Scientist: The target is a bacterial methyltransferase type 11 domain-containing protein, possibly just one domain of it. The site spans several strands, a neighbouring helix and loops near both ends of the chain.

The target sequence is: MDIIVLSNVLEHIQNRIDFLKKLSKLSDKFLIRVPMFNRDWITLYKKELGVEWRLDKTHYVEYTLESFTKELKEAGLSIIKYDVKFGEIYSICKVRENNE

The starting binder is a nanobody: QVQLQESGGGLVQAGGSLRLSCAASGSISIIDPMGWYRQAPGKQRELLASINTVLDADYADSVKDRFTISRDNAKNTVYLQINSLKPEDTAVYYCNSEEWRGVYDYDRYWGQGTQVTVSS

In silico complex, binder last:
């Protein structure tokens, strides 16, 4: 069983749902690491002030756990297990196997 | 080791409802996916619904309009509300949980099952 590893990849992709769906044809298991938007108070404050808040200007997105979960569901993936370390989500994910 | 205890099964008339519960206990503090399966006599065990710790739920098409899974993370307990019951829902209902330590390193745990019998 092959595993797709996306370590700090998704945040650089514009059309992420289609990207994940295409990769899901290659494997049903994913290891995904992404940066969190809500990693600290100053990131939230910078965004409220309208100044640059992203870790890298090339990021299309930085996630909350909620937005990450929603995006994965739209792409047909679900989180099996996750951990949050140093402002990043580390996750084991799978392609959804329900009858739909 | 994780132990799963189902409850809430029984005999019910068609059109009725039951609420199944599954409490997880043991040496593990977080059990990621939990789910409900059922097995009728002479049939394969089938997945009905699953839910993870972020409360993202999936349902089999056959039950998505009638069954609702929910989870109380503080109690490590999942529930299955089963409504509009039909005689074909008669089966042993099993709780399942999985403990993942890596993508190739996981254990599955099963409860002993609870019988649901639907009379017409």
């Amino acid at each position: 069983m092959d595993i797709i590893v996306l370590s700090n990849v998704l945040e650089h992709i514009q059309n992420r749902i289609d990207f994940l769906k295409k990769l899901s044809k290659l494997s049903d298991k994913f290891l995904i690491r992404v940066p969190m938007f809500n990693r600290d108070w100053i990131t939230l404050y910078k965004k409220e002030l309208g100044v640059e808040w992203r870790l890298d200007k090339t990021h299309y997105v930085e996630y909350t756990l909620e937005s990450f979960t929603k995006e994965l569901k739209e792409a047909g993936l679900s989180i099996i297990k996750y951990d949050v370390k140093f402002g990043e989500i580390y996750s084991i994910c799978k392609v959804r196997e329900n009858n739909e | 080791q994780v132990q799963l205890q189902e409850s809430g099964g029984g005999l019910v008339q068609a059109g009725g409802s039951l609420r199944l519960s599954c409490a997880a206990s043991g040496s593990i503090s977080i059990i990621d996916p939990m789910g409900w399966y059922r097995q009728a006599p002479g049939k394969q065990r089938e997945l009905l619904a699953s839910i993870n710790t972020v409360l993202d739920a999936d349902y089999a098409d056959s039950v998505k309009d009638r069954f609702t899974i929910s989870r109380d993370n503080a109690k490590n307990t999942v529930y299955l509300q089963i409504n509009s019951l039909k005689p074909e829902d008669t089966a042993v209902y099993y709780c399942n949980s999985e403990e993942w330590r890596g993508v190739y390193d996981y254990d599955r745990y099963w409860g002993q099952g609870t019988q649901v019998t639907v009379s017409s």

How do the two meet?

Colleague: All structures and binding outcomes here are computed predictions, and none is an assay result. Numbering runs sequentially along each chain, without an antibody scheme. The binder's CDR1 loop lies against target Ile80 and Lys81. CDR2 reaches the same strand, the helix and Arg96, while CDR3 extends to target Met1, Ile3 and Lys29. Each variant is compared with the reference, the best design so far.

Scientist: What does T53R do, in CDR2?

Colleague: Predicted binding is about unchanged. Binder Thr53 only grazes target Tyr82, whereas arginine rests against it and hydrogen bonds to both its side chain and backbone. These added contacts bring no clear benefit, so the starting design remains the reference.

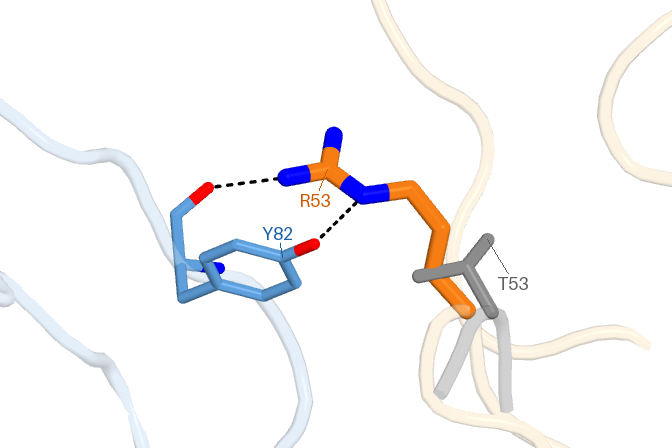
T53R beside target Tyr82, with the old side chain in gray, the new one in orange and the target in blue. These views use one predicted model apiece and draw its polar contacts as dashes; some don't hold up in repeat predictions, and the text doesn't count them.

Scientist: And Y104F, in CDR3?

Colleague: It comes out far behind in the prediction and is dropped. Binder Tyr104 hydrogen bonds to the backbone of target Met1. Phenylalanine keeps the ring but lacks the hydroxyl, and the variant has no reliable pose. That suggests the hydroxyl helps anchor the loop.

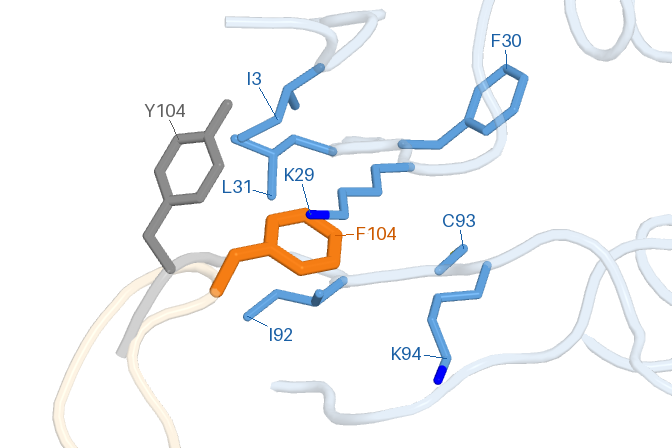
Y104F with target residues including Ile3, Lys29, Leu31 and Ile92.

Scientist: What about D56T, in CDR2?

Colleague: Predicted binding is much weaker, so the aspartate stays. Binder Asp56 sits against target Thr69 and forms salt bridges with Lys73 and Arg96. Threonine is polar but has no charge to pair with them, which may be why this variant cannot be placed with confidence.

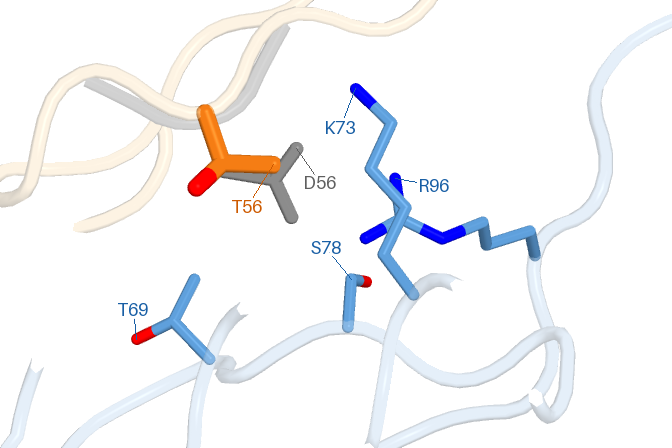
D56T laid onto the reference pose, with target Thr69, Lys73, Ser78 and Arg96.

Scientist: How does D58Y fare, further along that loop?

Colleague: The predicted effect is strongly negative, and the reference stands. Binder Asp58 lies against target Arg96 and pairs with its positive charge. Tyrosine is neutral and much bulkier. Either difference could matter, but the pose is too uncertain to separate them.

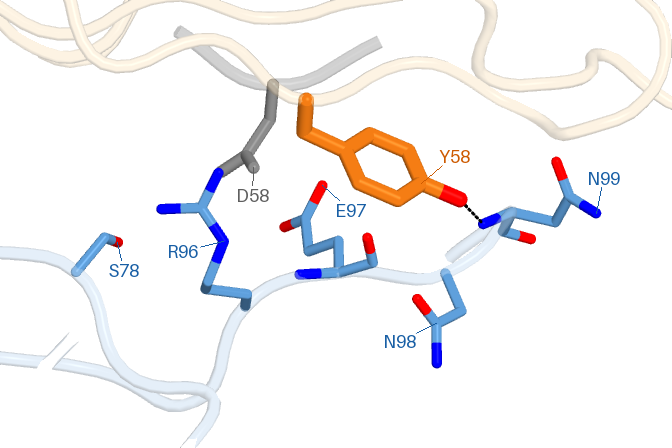
D58Y near target Ser78, Arg96, Glu97, Asn98 and Asn99.

Scientist: What happens with R101D, a charge reversal in CDR3?

Colleague: Predicted binding is greatly reduced, and arginine is retained. Binder Arg101 has no persistent contact with the target, yet the aspartate variant lacks a dependable pose. The contacts do not explain this, though an effect on loop shape or overall charge is possible.

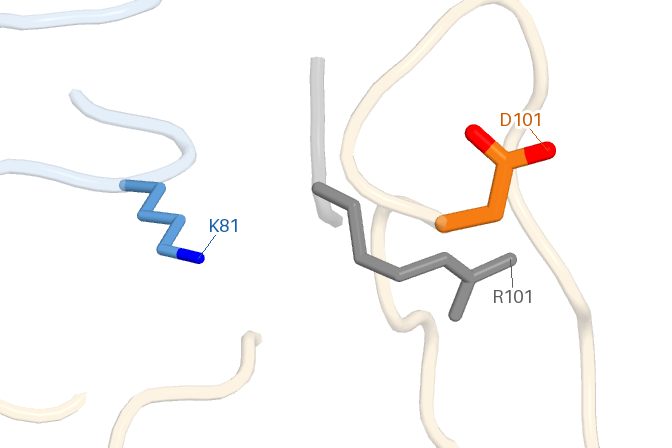
R101D superimposed on the reference pose, with target Lys81.

Scientist: Back in CDR2, what does T53I give?

Colleague: Much weaker predicted binding, so it is set aside. Binder Thr53 hardly reaches target Tyr82, but with isoleucine no convincing complex emerges. Since the larger arginine is tolerated, size alone is an unlikely cause. The position may need a polar group that can interact with water or its neighbours.

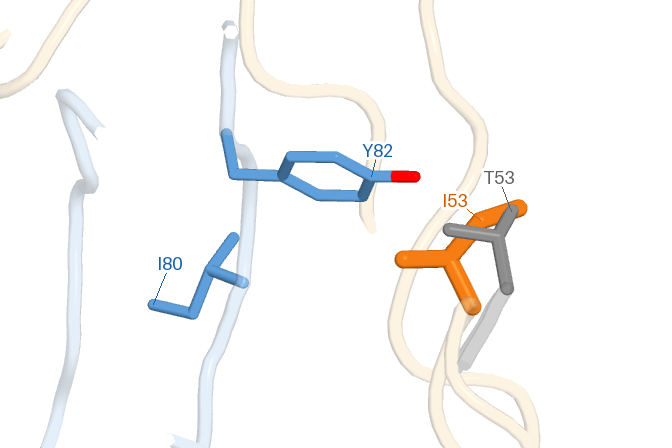
T53I alongside target Ile80 and Tyr82.

Scientist: And the mutation D58E?

Colleague: It comes out ahead in the prediction and becomes the reference. Binder Asp58 forms its salt bridge with target Arg96. Glutamate still lies against Arg96, but pairs with Lys94 and hydrogen bonds to Ser78, both on target strands. One extra methylene appears to carry the same negative charge to better-placed partners.

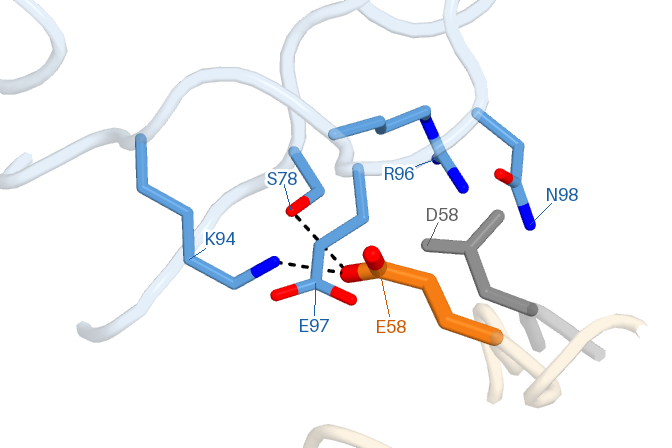
D58E among target Ser78, Lys94, Arg96, Glu97 and Asn98.

Scientist: With D58E carried forward, what does T53R do?

Colleague: Predicted binding is again about the same, and the mutation is not adopted. Arginine replaces threonine's faint touch on target Tyr82 with packing and hydrogen bonds, as before. Elsewhere, binder Val103 gains contact with target Leu31, while binder Trp100 loses target Lys29. A richer set of local contacts need not improve the whole interface.

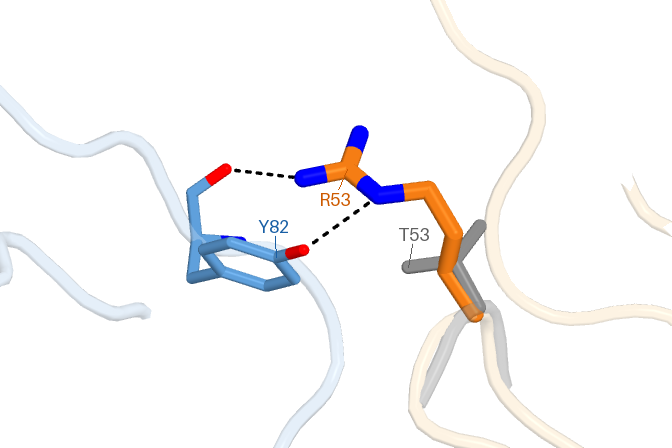
T53R in the Glu58 background, next to target Tyr82.

Scientist: And Y104F on this reference?

Colleague: The predicted effect is once more strongly negative, so tyrosine stays. Here binder Tyr104 rests on target Ile3 as well as bonding to the Met1 backbone. Phenylalanine could in principle supply that packing, yet it yields no trustworthy pose. The same result in both backgrounds points to the hydroxyl.

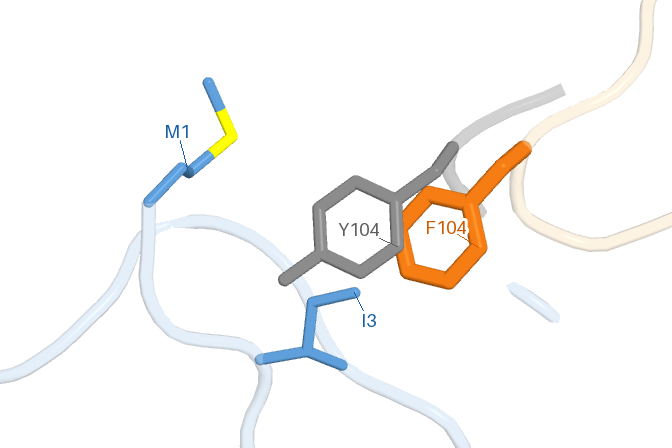
Y104F in the Glu58 background, with target Met1 and Ile3.

Scientist: What does E58G do?

Colleague: It falls far behind in the prediction, and glutamate is kept. Glycine gives up the contacts with target Ser78, Lys94 and Arg96, and merely brushes Asn99 and Glu100. Binder Val54 picks up target Thr69, without making up the difference. Taken with the tyrosine variant, this suggests that position 58 needs an acidic side chain.

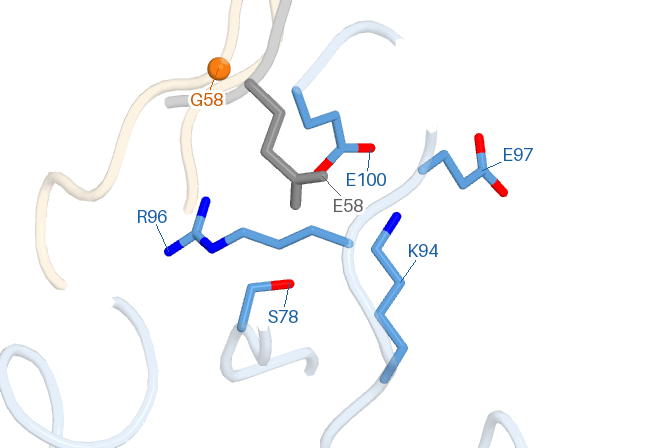
E58G with target Ser78, Lys94, Arg96, Glu97 and Glu100.

Scientist: Moving to CDR1, how about D32L?

Colleague: Predicted binding is far weaker, leaving the reference as it is. Binder Asp32 has only glancing contact with target Ile80 and Lys81, but the leucine variant cannot be positioned reliably. An acid near that lysine may offer an attraction that leucine cannot, since charges interact even without close packing.

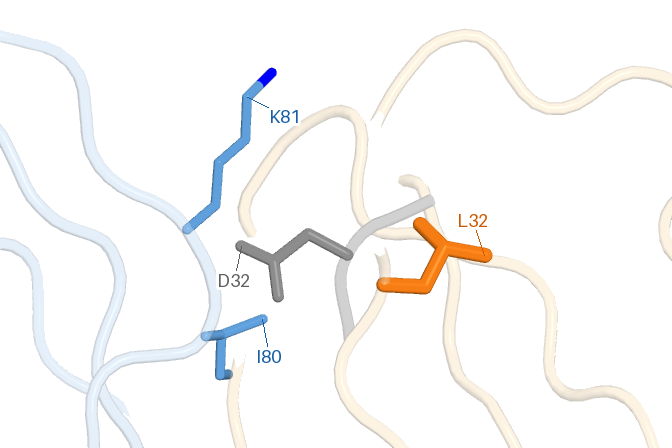
D32L beside target Ile80 and Lys81.

Scientist: What comes of T53E?

Colleague: The predicted effect is roughly neutral, so threonine remains. Glutamate settles against target Tyr82, which threonine only skims. Position 53 thus accepts either charge or a hydroxyl, but not isoleucine, consistent with polarity mattering more than a particular contact.

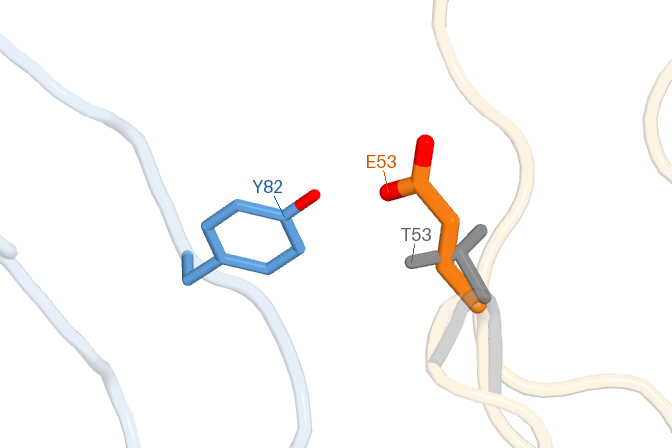
T53E next to target Tyr82.

Scientist: And W100P, in CDR3?

Colleague: Predicted binding is sharply reduced, and the variant is discarded. Binder Trp100 nestles among target Lys29, Ile80, Lys81 and Ile92, where isoleucines and the hydrocarbon stems of lysines suit a broad ring. With proline there is no credible pose. It removes most of that surface and also constrains the backbone, and both changes may contribute.

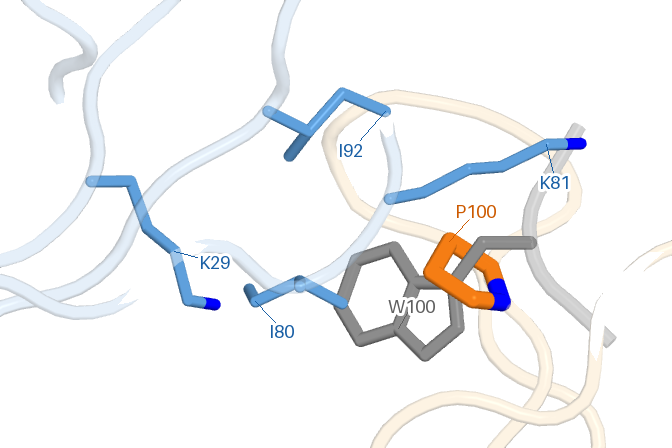
W100P amid target Lys29, Ile80, Lys81 and Ile92.

Scientist: What about P33L, in CDR1?

Colleague: Predicted binding is much stronger, making P33L/D58E the reference. Proline and leucine both pack against target Ile80, so the contact partners alone do not explain the gain. Leucine may fit that hydrophobic surface more closely, or removing proline may let the binder's backbone settle more favorably.

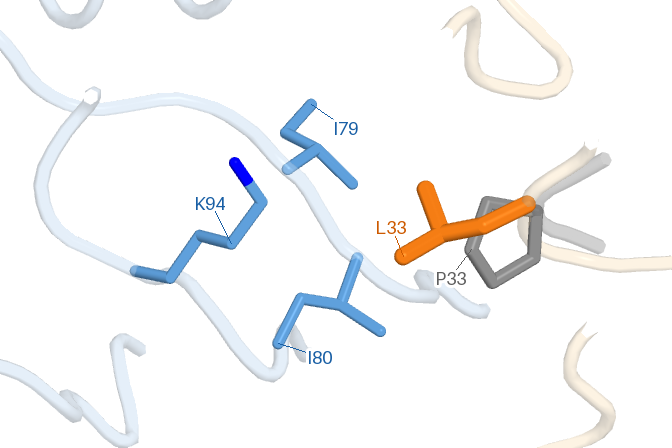
P33L with target Ile79, Ile80 and Lys94.

Scientist: Starting from P33L/D58E, what does D56L do?

Colleague: It lands far behind in the prediction and is not kept. Leucine preserves the packing on target Thr69 but loses aspartate's salt bridge to Arg96, and the binder shifts. Its Leu33 leaves target Ile80, its Val54 leaves Leu65, and its Glu58 loses Lys94 while packing against Ser78. Binder Tyr37 now hydrogen bonds to target Glu97, and binder Glu98 pairs with target Lys94, but these apparently do not compensate.

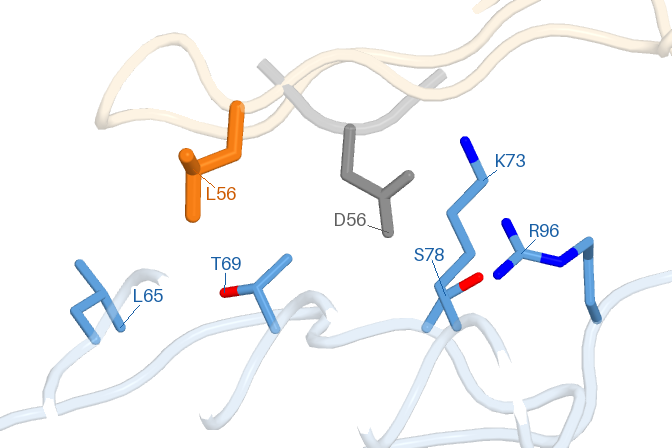
D56L with target Leu65, Thr69, Lys73, Ser78 and Arg96.

Scientist: How does N52F turn out, in CDR2?

Colleague: The predicted effect is large and negative, so asparagine stays. Binder Asn52 hydrogen bonds to the backbone of target Ile79, and the variant has no well-defined placement. A phenylalanine side chain cannot make that bond, and its ring probably crowds the strand.

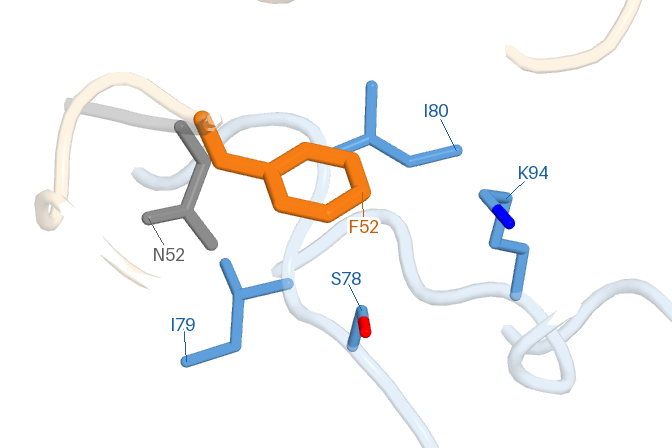
N52F near target Ser78, Ile79, Ile80 and Lys94.

Scientist: And D56A?

Colleague: Predicted binding is much reduced, and the reference holds. Alanine loses the salt bridge to target Arg96 and scarcely reaches Thr69. Binder Glu58 switches from target Lys94 to Arg96, and binder Val103 gains Leu31, but binder Leu33 and Trp100 lose target Ile80 and Lys81 respectively. Asp56 may therefore help hold distant parts of the interface in register.

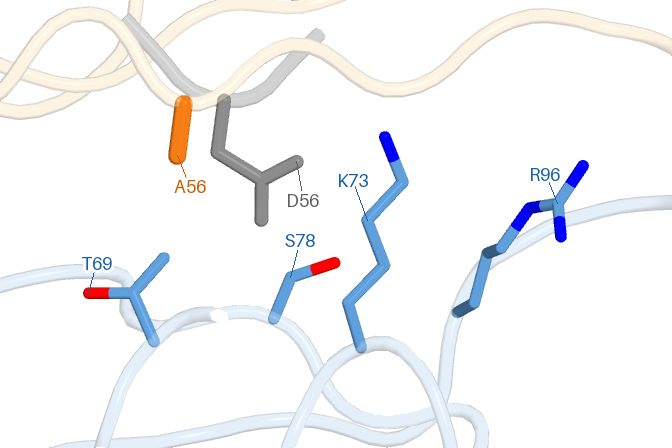
D56A beside target Thr69, Lys73, Ser78 and Arg96.

Scientist: What does D56H give?

Colleague: Far weaker predicted binding, so it is not carried forward. Aspartate contacts target Thr69 and Arg96, whereas histidine leaves the pose uncertain. Threonine, leucine, alanine and histidine differ in size and polarity but all lack a negative charge, which is the likeliest common cause.

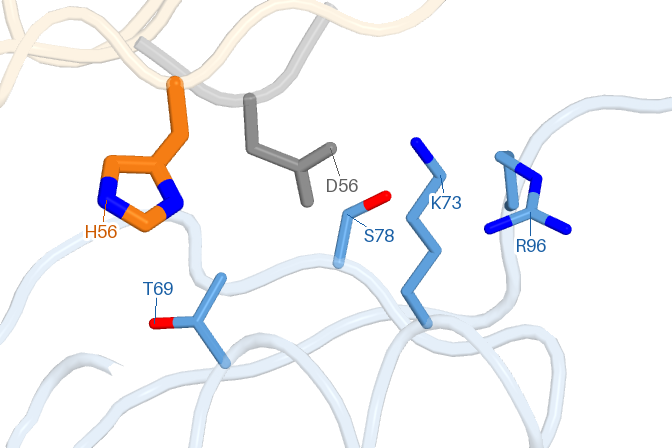
D56H with target Thr69, Lys73, Ser78 and Arg96.

Scientist: Which design is best overall?

Colleague: P33L/D58E, which comes out far ahead of the start in the prediction and has a confidently modelled interface.

Its sequence is: QVQLQESGGGLVQAGGSLRLSCAASGSISIIDLMGWYRQAPGKQRELLASINTVLDAEYADSVKDRFTISRDNAKNTVYLQINSLKPEDTAVYYCNSEEWRGVYDYDRYWGQGTQVTVSS

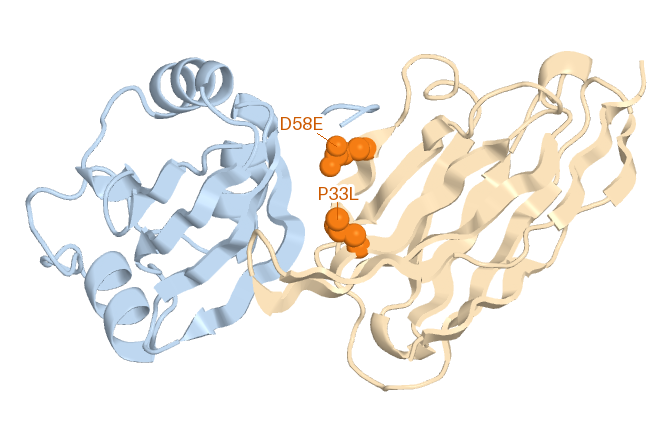
The whole final complex, with the target in pale blue, the binder in pale orange and its Leu33 and Glu58 side chains as orange spheres.

Scientist: So what does this target want from a binder?

Colleague: The predictions favor hydrophobic packing on the target's strands, with acids facing the basic residues around them. Binder Leu33 and Trp100 cover target Ile80, with the tryptophan also reaching Ile92. Binder Val54 and Val103 add packing, though no variant tests them. Among the acids, binder Asp32 pairs with target Lys81 in the final model, Asp56 with Arg96, and Glu58 with Lys94, where the longer acid is preferred. Binder Asn52 and Tyr104 supply hydrogen bonds to the target's backbone at Ile79 and Met1.

The predictions disfavor neutralizing those acids, removing either backbone-bonding group, putting proline at binder position 100, or swapping Arg101 for aspartate despite its lack of steady contact. Binder position 53 has room for variation, and there they favor a polar side chain over isoleucine.